The target was a pentapeptide repeat family protein from Pseudomonadota.

Target sequence: MHARMRDTGGNMDVEMVLKNLQGDKAVHGENLSGLDFSGQDLSGADLSGCDLSGCNFRDAKLTSSDLSDCNLQKSDFRGADLSLANLYNSDLTGAKLRRANLTHANRTMAKITKWAMKGAYITGPTAYTE

Starting nanobody, numbered sequentially along the chain: EVQLLESGGGEVQPGGSLRLSCAASGFTFRRSLMIWYRQAPGKQREWVSTIAPWGFTVYAESVKGRFTISRDNAKNTLYLQMSSLRAEDTAVYYCAKKVFPSSLEPSDSLYVWGQGTLVTVKP

This is the structural model for those sequences.
Amino acid sequence: MHARMRDTGGNMDVEMVLKNLQGDKAVHGENLSGLDFSGQDLSGADLSGCDLSGCNFRDAKLTSSDLSDCNLQKSDFRGADLSLANLYNSDLTGAKLRRANLTHANRTMAKITKWAMKGAYITGPTAYTE
Amino acid sequence: EVQLLESGGGEVQPGGSLRLSCAASGFTFRRSLMIWYRQAPGKQREWVSTIAPWGFTVYAESVKGRFTISRDNAKNTLYLQMSSLRAEDTAVYYCAKKVFPSSLEPSDSLYVWGQGTLVTVKP
């Protein structure tokens, strides 16, 4: 159980997500669909198992984040840094990835259409190599 | 609370080998990306190697082929096997874990560092 914060749909807002991630805590299994994380530094965040469909991650830093087992359908990663991110078994159907940095990301079992991969970088820079 | 404790440093002759360990606690080690850094006297801290939870490893060019990063998730321990050591490898070696910032302000990097372990390669 299960006191979802003040929301009946199980949704958290961005501020609550960031607060719950503090101290290496994870946000698992939550419905976070449609939230706007654009420009946020989410590097190292553990968001595994979440519904992140339709989220805005434009220009977000997601370096080394755990996005495994997520619903990422129709999410927007344009310009995002996903280097070293874990996308294992995540669903990126309909996601936008133009100019996204996927260097060394774990895409094993991920659903990413070749259309979504158009314009993504798989050889771009990573923060941990500099 | 995240805690990292490095060990295994010491003096070694050129061409010798050492294995560094980093005992980790206070976080889910098996899901975390782990990092080695080093800092030689009078120099800035320098990235050495990174290991992802899924087994991907990457090395700085200066150590590639000589150092091997590994992890033991059952023991919550990170390792750095160093071989063919050279004088320029003399440094304090740190393990690191990236942590999520507590604020919405942008940050390039936030890390928890261990105390470090000194490696001295004799001239």

Every structure and binding effect described here was computed rather than measured.

## Round 1: L110S

With L110S on the binder, predicted affinity increased relative to the starting design. Neither leucine nor the smaller, polar serine made steady contact with the target from this CDR3 position. Target Q22 exchanged one packing partner, binder S102, for another, F100, but the contacts offered no clear explanation for the gain. The variant became the incumbent, the best design so far.

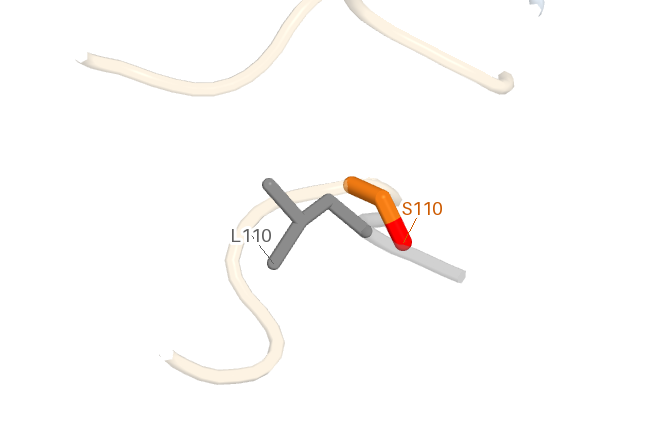
L110S, with no target residue near enough to draw; close-ups show old side chains in gray, new ones in orange and target residues in blue. Dashes in these pictures mark polar contacts in a single prediction; the description keeps to bonds found in a majority of the models.

## Round 2: K97E

The predicted outcome for K97E, against the incumbent, was a large loss. Binder K97 in CDR3 had formed a salt bridge with target D24, and the variant could not be placed reliably on the target. Reversing the charge probably set two carboxylates against each other.

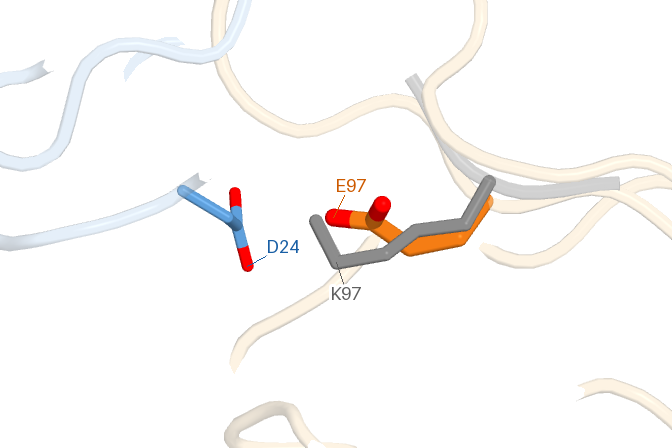
K97E, laid onto the earlier design's pose, with target D24.

## Round 3: R31Y+K98S+S103W

The R31Y+K98S+S103W mutations sharply reduced predicted affinity. In the incumbent, R31 in CDR1 paired with the charge of target D66, while in CDR3, K98 rested against target S43 and S103 grazed target Q22. No convincing binding arrangement emerged for the variant. Removing two positive charges or adding a bulky indole could have been responsible, but the effects were not separable.

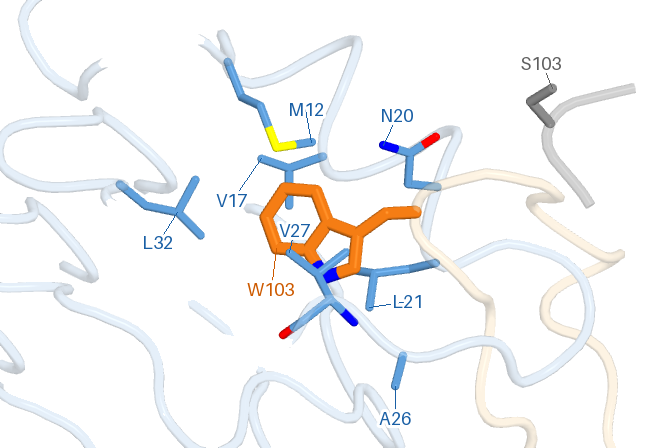
S103W, laid onto the earlier design's pose, with target residues including V17, N20 and L21.

## Round 4: F27I+L33I+F56V

With F27I+L33I+F56V in place, the incumbent was outperformed in predicted binding. In CDR1, position 27 still only brushed target D24, while the β-branched I33 kept leucine's contact with target L84 and added S64. In CDR2, the smaller V56 retained target H104 but gave up L84.

Binder V58 now also met target H104, W54 hydrogen-bonded to that residue's backbone, and framework V2 reached target D24. Binder W47 lost its hydrogen bond to the backbone of target Y128, and V99 its contact with D24. A closer fit around H104 may have helped, though no single mutation could be credited. All three were carried forward.

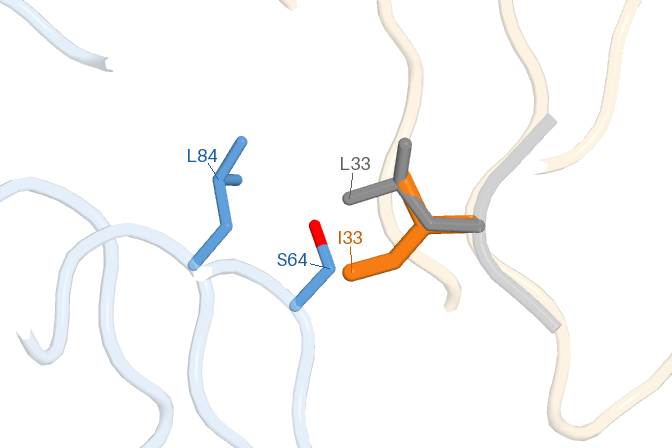
L33I with target S64 and L84.

## Round 5: Y111G

The consequence of Y111G was weaker predicted binding than the incumbent's. Binder Y111 in CDR3 had lain against target Y128, whereas glycine held no steady contact. The lost aromatic surface was a likely cause, perhaps compounded by a more flexible loop.

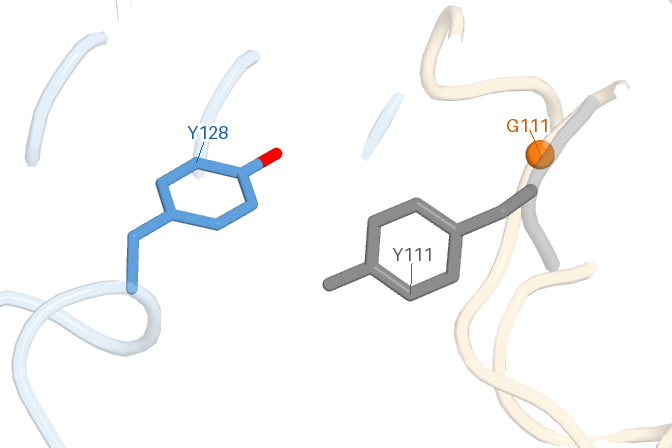
Y111G with target Y128.

## Round 6: W54Y

W54Y was predicted to make the nanobody bind far worse than the incumbent. Binder W54 in CDR2 had covered target L84, A85, N86 and N106 and hydrogen-bonded to the backbone of H104. With tyrosine, the model found no dependable placement. Aromatic character alone seemed insufficient, since a phenol offers less surface than an indole and holds its hydrogen-bond donor elsewhere.

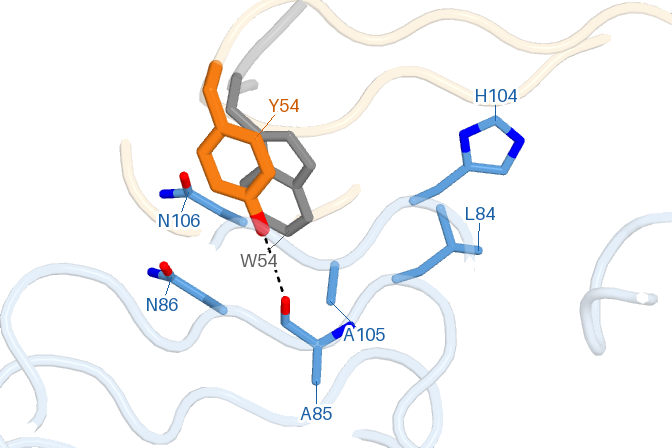
W54Y with target L84, A85, N86, H104, A105 and N106.

## Round 7: P101I

With P101I on the binder, computed affinity rose above the incumbent's. Proline at this CDR3 position had skimmed target Q22 and G23, and isoleucine only skimmed Q22. The larger changes lay elsewhere: binder V99 settled against target G23 and D24, and binder R31 gained a hydrogen bond to target S68. Removing proline's backbone constraint may have let the loop seat better.

The salt bridge from binder K97 to target D24 disappeared, suggesting that K97E had suffered from more than the loss of that pairing. P101I was carried forward.

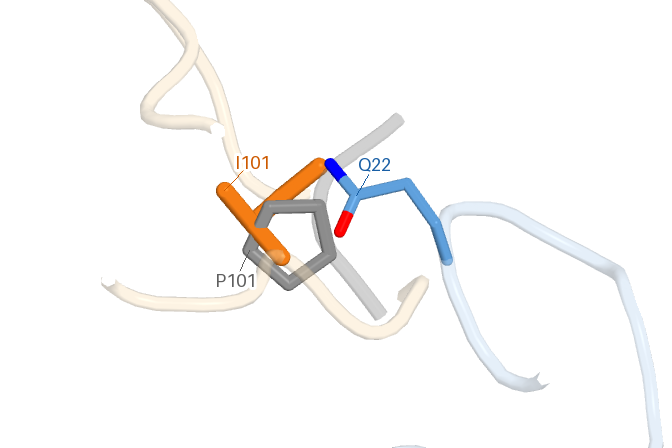
P101I with target Q22.

## Round 8: L104Y

For L104Y, the predicted binding outcome against the incumbent was a wash. Binder L104 in CDR3 lay on E15 and L18 of a target helix, and tyrosine extended that contact to K19. Binder S102 gained contacts with target L18 and Q22, and the K97 salt bridge returned. These additions brought no evident benefit, and leucine stayed.

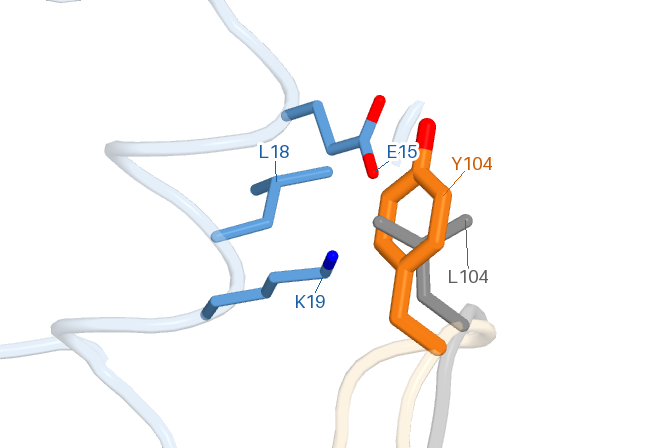
L104Y with target E15, L18 and K19.

## Round 9: F100I+S102L+Y111H

The F100I+S102L+Y111H mutations, all in CDR3, greatly reduced modelled affinity. Binder F100 had occupied a largely nonpolar patch formed by target L18, L21, Q22, L42 and A45. Isoleucine kept the main-chain hydrogen bond to target G23 but no longer reached L18. Binder position 102 lost its backbone hydrogen bond to target Q22, and position 111 traded packing against target E130 for a glancing contact with Y128. The loop's hold probably loosened at several points, with no one mutation clearly to blame.

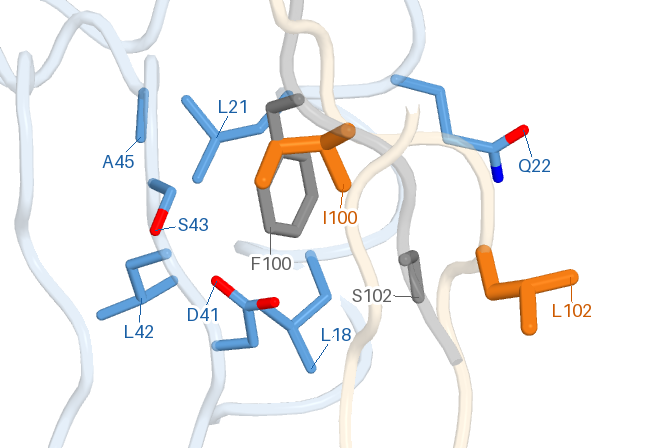
F100I+S102L with target residues including L18, L21, Q22, L42 and A45.

## Round 10: R31K+K98N+F100T

Set against R31K+K98N+F100T, the incumbent remained by far the better predicted binder. The variant had no trustworthy bound arrangement, so only the old contacts could be read. Lysine kept the charge of binder R31 but lacked the guanidinium group suited to engaging both target D66 and S68. Asparagine shortened the side chain that met target S43, and threonine offered little to replace the F100 ring. Any of these could have contributed.

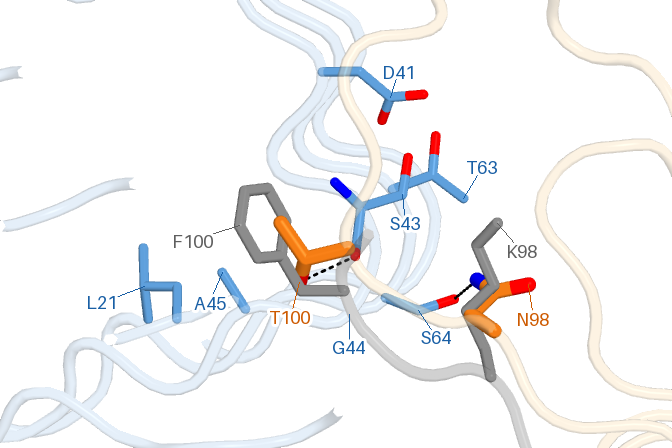
K98N+F100T with target residues including L21, S43, G44 and A45.

## Round 11: L104F

The consequence of L104F was predicted binding preserved at about the incumbent's level. Like tyrosine, phenylalanine added target K19 to the contacts with E15 and L18. Binder S102 again gained contacts with target L18 and Q22, while F100 lost its packing against Q22. Leucine apparently already supplied the useful nonpolar surface here, and it was retained.

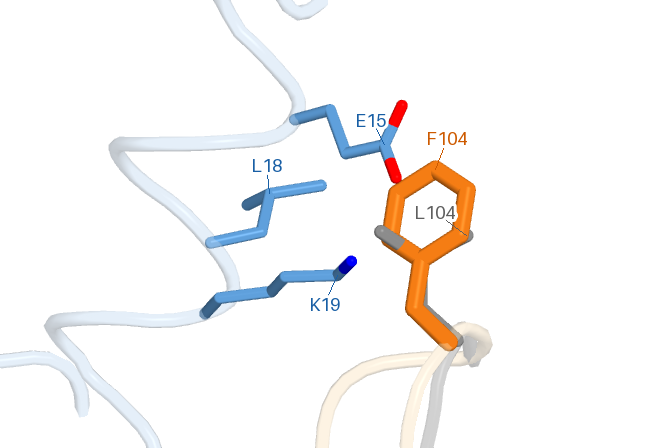
L104F with target E15, L18 and K19.

## Round 12: A52L

A52L made the nanobody bind far worse than the incumbent in the predictions. Alanine in CDR2 had scarcely reached target L84, whereas leucine pressed against it. Binder I33 lost its own contact with L84, W54 picked up target S64 and D66, and R31 lost its bonds to target D66 and S68. The added bulk seemed to displace well-seated neighbours, a cost that the restored K97 salt bridge did not offset.

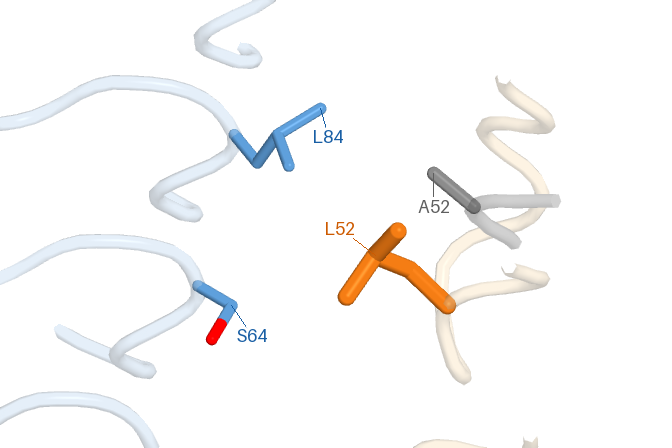
A52L with target S64 and L84.

## Round 13: K98N

With K98N alone on the binder, predicted affinity fell far below the incumbent's. Lysine's packing against target S43 gave way to a hydrogen bond with the backbone of target G44. Binder K97 regained its salt bridge, but L104 lost target L18. Lysine's length or charge may have helped position CDR3 in a way that a short, neutral amide could not.

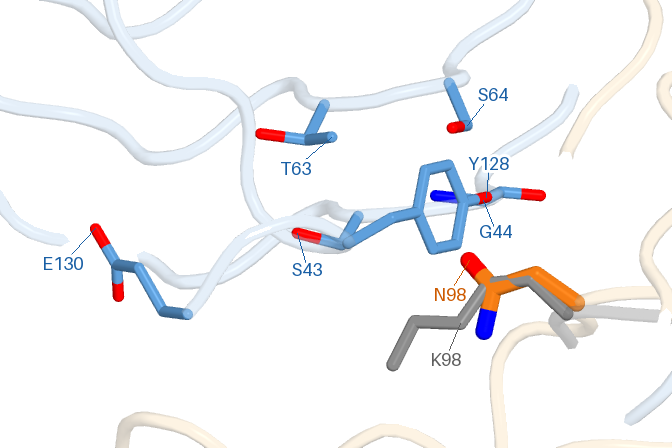
K98N with target residues including S43, G44, Y128 and E130.

## Round 14: I33N+T50Q+F100L

The computed outcome for I33N+T50Q+F100L, compared with the incumbent, was a heavy loss. Binder Q50 in CDR2 gained packing against target L84 and Y128, but the polar N33 let go of L84, and L100 lost target L42 and A45. Binder L104 also left the target helix, and W54 lost its hydrogen bond to the target backbone. Poorer coverage of both nonpolar patches was a plausible cause, although the individual contributions remained unresolved.

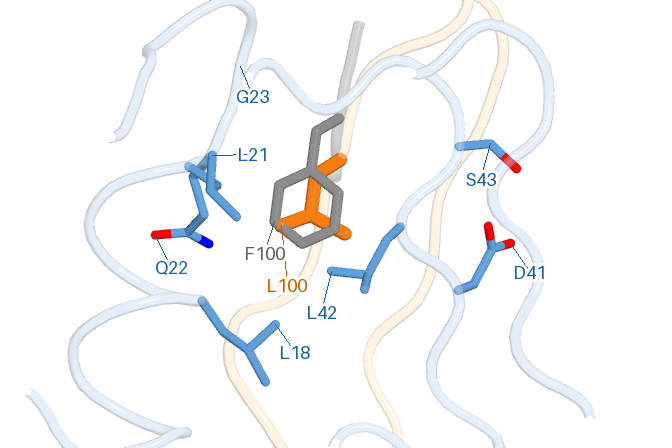
F100L with target residues including L18, L21, Q22, G23 and L42.

## Round 15: V56H

The V56H mutation reduced predicted affinity relative to the incumbent. Histidine kept valine's packing against target H104 and added hydrogen bonds to that residue's side chain and backbone, while binder S102 gained one to target Q22. The contacts therefore did not explain the loss. Stripping water from a polar ring may have cost more than the new bonds returned.

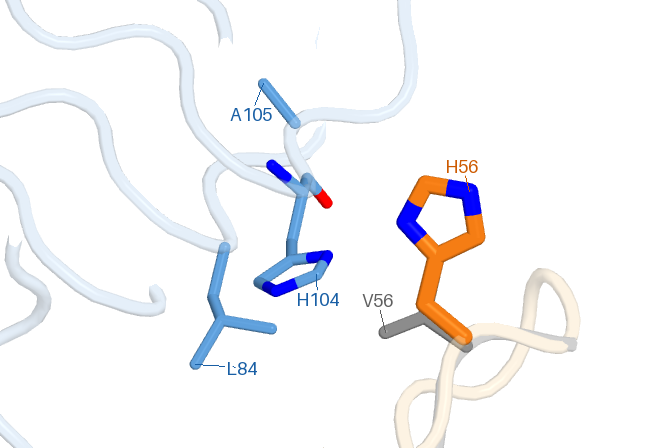
V56H with target L84, H104 and A105.

## Round 16: I33T+V58A+Y111I

Against I33T+V58A+Y111I, the incumbent was expected to be much the better binder. Binder T33 lost target L84 and only grazed S64. In CDR2, A58 kept target H104 but lost Y128, and in CDR3, I111 made no lasting contact where tyrosine had met target E130. Gains elsewhere, including binder K98 against target Y128, did not compensate. The smaller side chains probably left the interface underfilled, though none was tested alone.

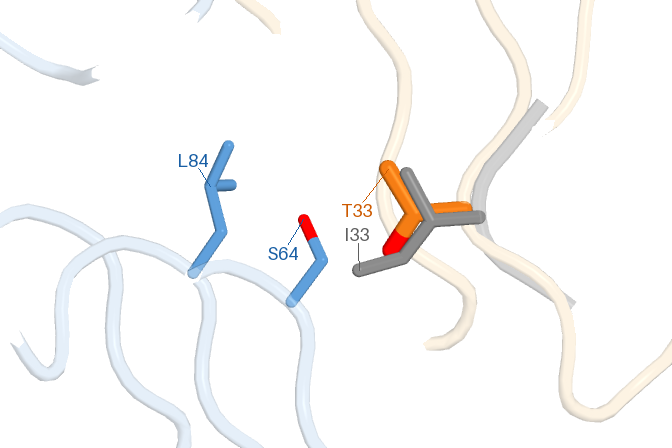
I33T with target S64 and L84.

## The resulting design

The best design overall was the incumbent from round 7, carrying F27I+L33I+F56V+P101I+L110S. It was predicted to bind far better than the starting nanobody, and its interface was modelled with confidence.

Final sequence: EVQLLESGGGEVQPGGSLRLSCAASGITFRRSIMIWYRQAPGKQREWVSTIAPWGVTVYAESVKGRFTISRDNAKNTLYLQMSSLRAEDTAVYYCAKKVFISSLEPSDSSYVWGQGTLVTVKP

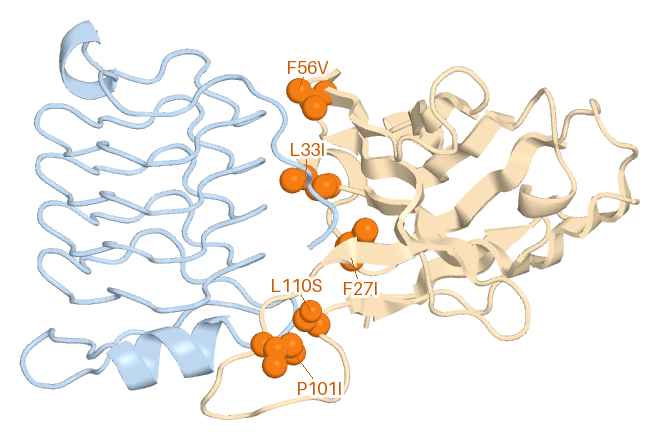
The final complex, with the target in pale blue, the binder in pale orange and side chains that differ from the start as orange spheres.

The predictions favored a binder with large aromatic side chains on two patches of the target. Binder W54 spread over the surface around target L84 and N106, where tyrosine was a poor substitute. Binder F100 spanned target L18, L21, L42 and A45, and smaller replacements fared badly, although always alongside other mutations.

Around these anchors, the favored binder had compact nonpolar residues at 33, 56 and 58, a small one at 52 and tyrosine at 111. It kept lysine at 98 against target S43 and arginine at 31 facing target D66 and S68, though the evidence for 31, 33 and 58 came only from combined mutations. Position 104 accepted leucine, phenylalanine or tyrosine about equally. Isoleucine at 101 and serine at 110 were preferred despite making little or no direct contact.

The predictions disfavored a negative charge at binder position 97 opposite target D24, added bulk at 52, a short amide at 98 and removal of the side chain at 111. Nor did they reward new hydrogen bonds for their own sake: at binder positions 56 and 98, side chains that simply packed against the target did better than replacements that hydrogen-bonded to it.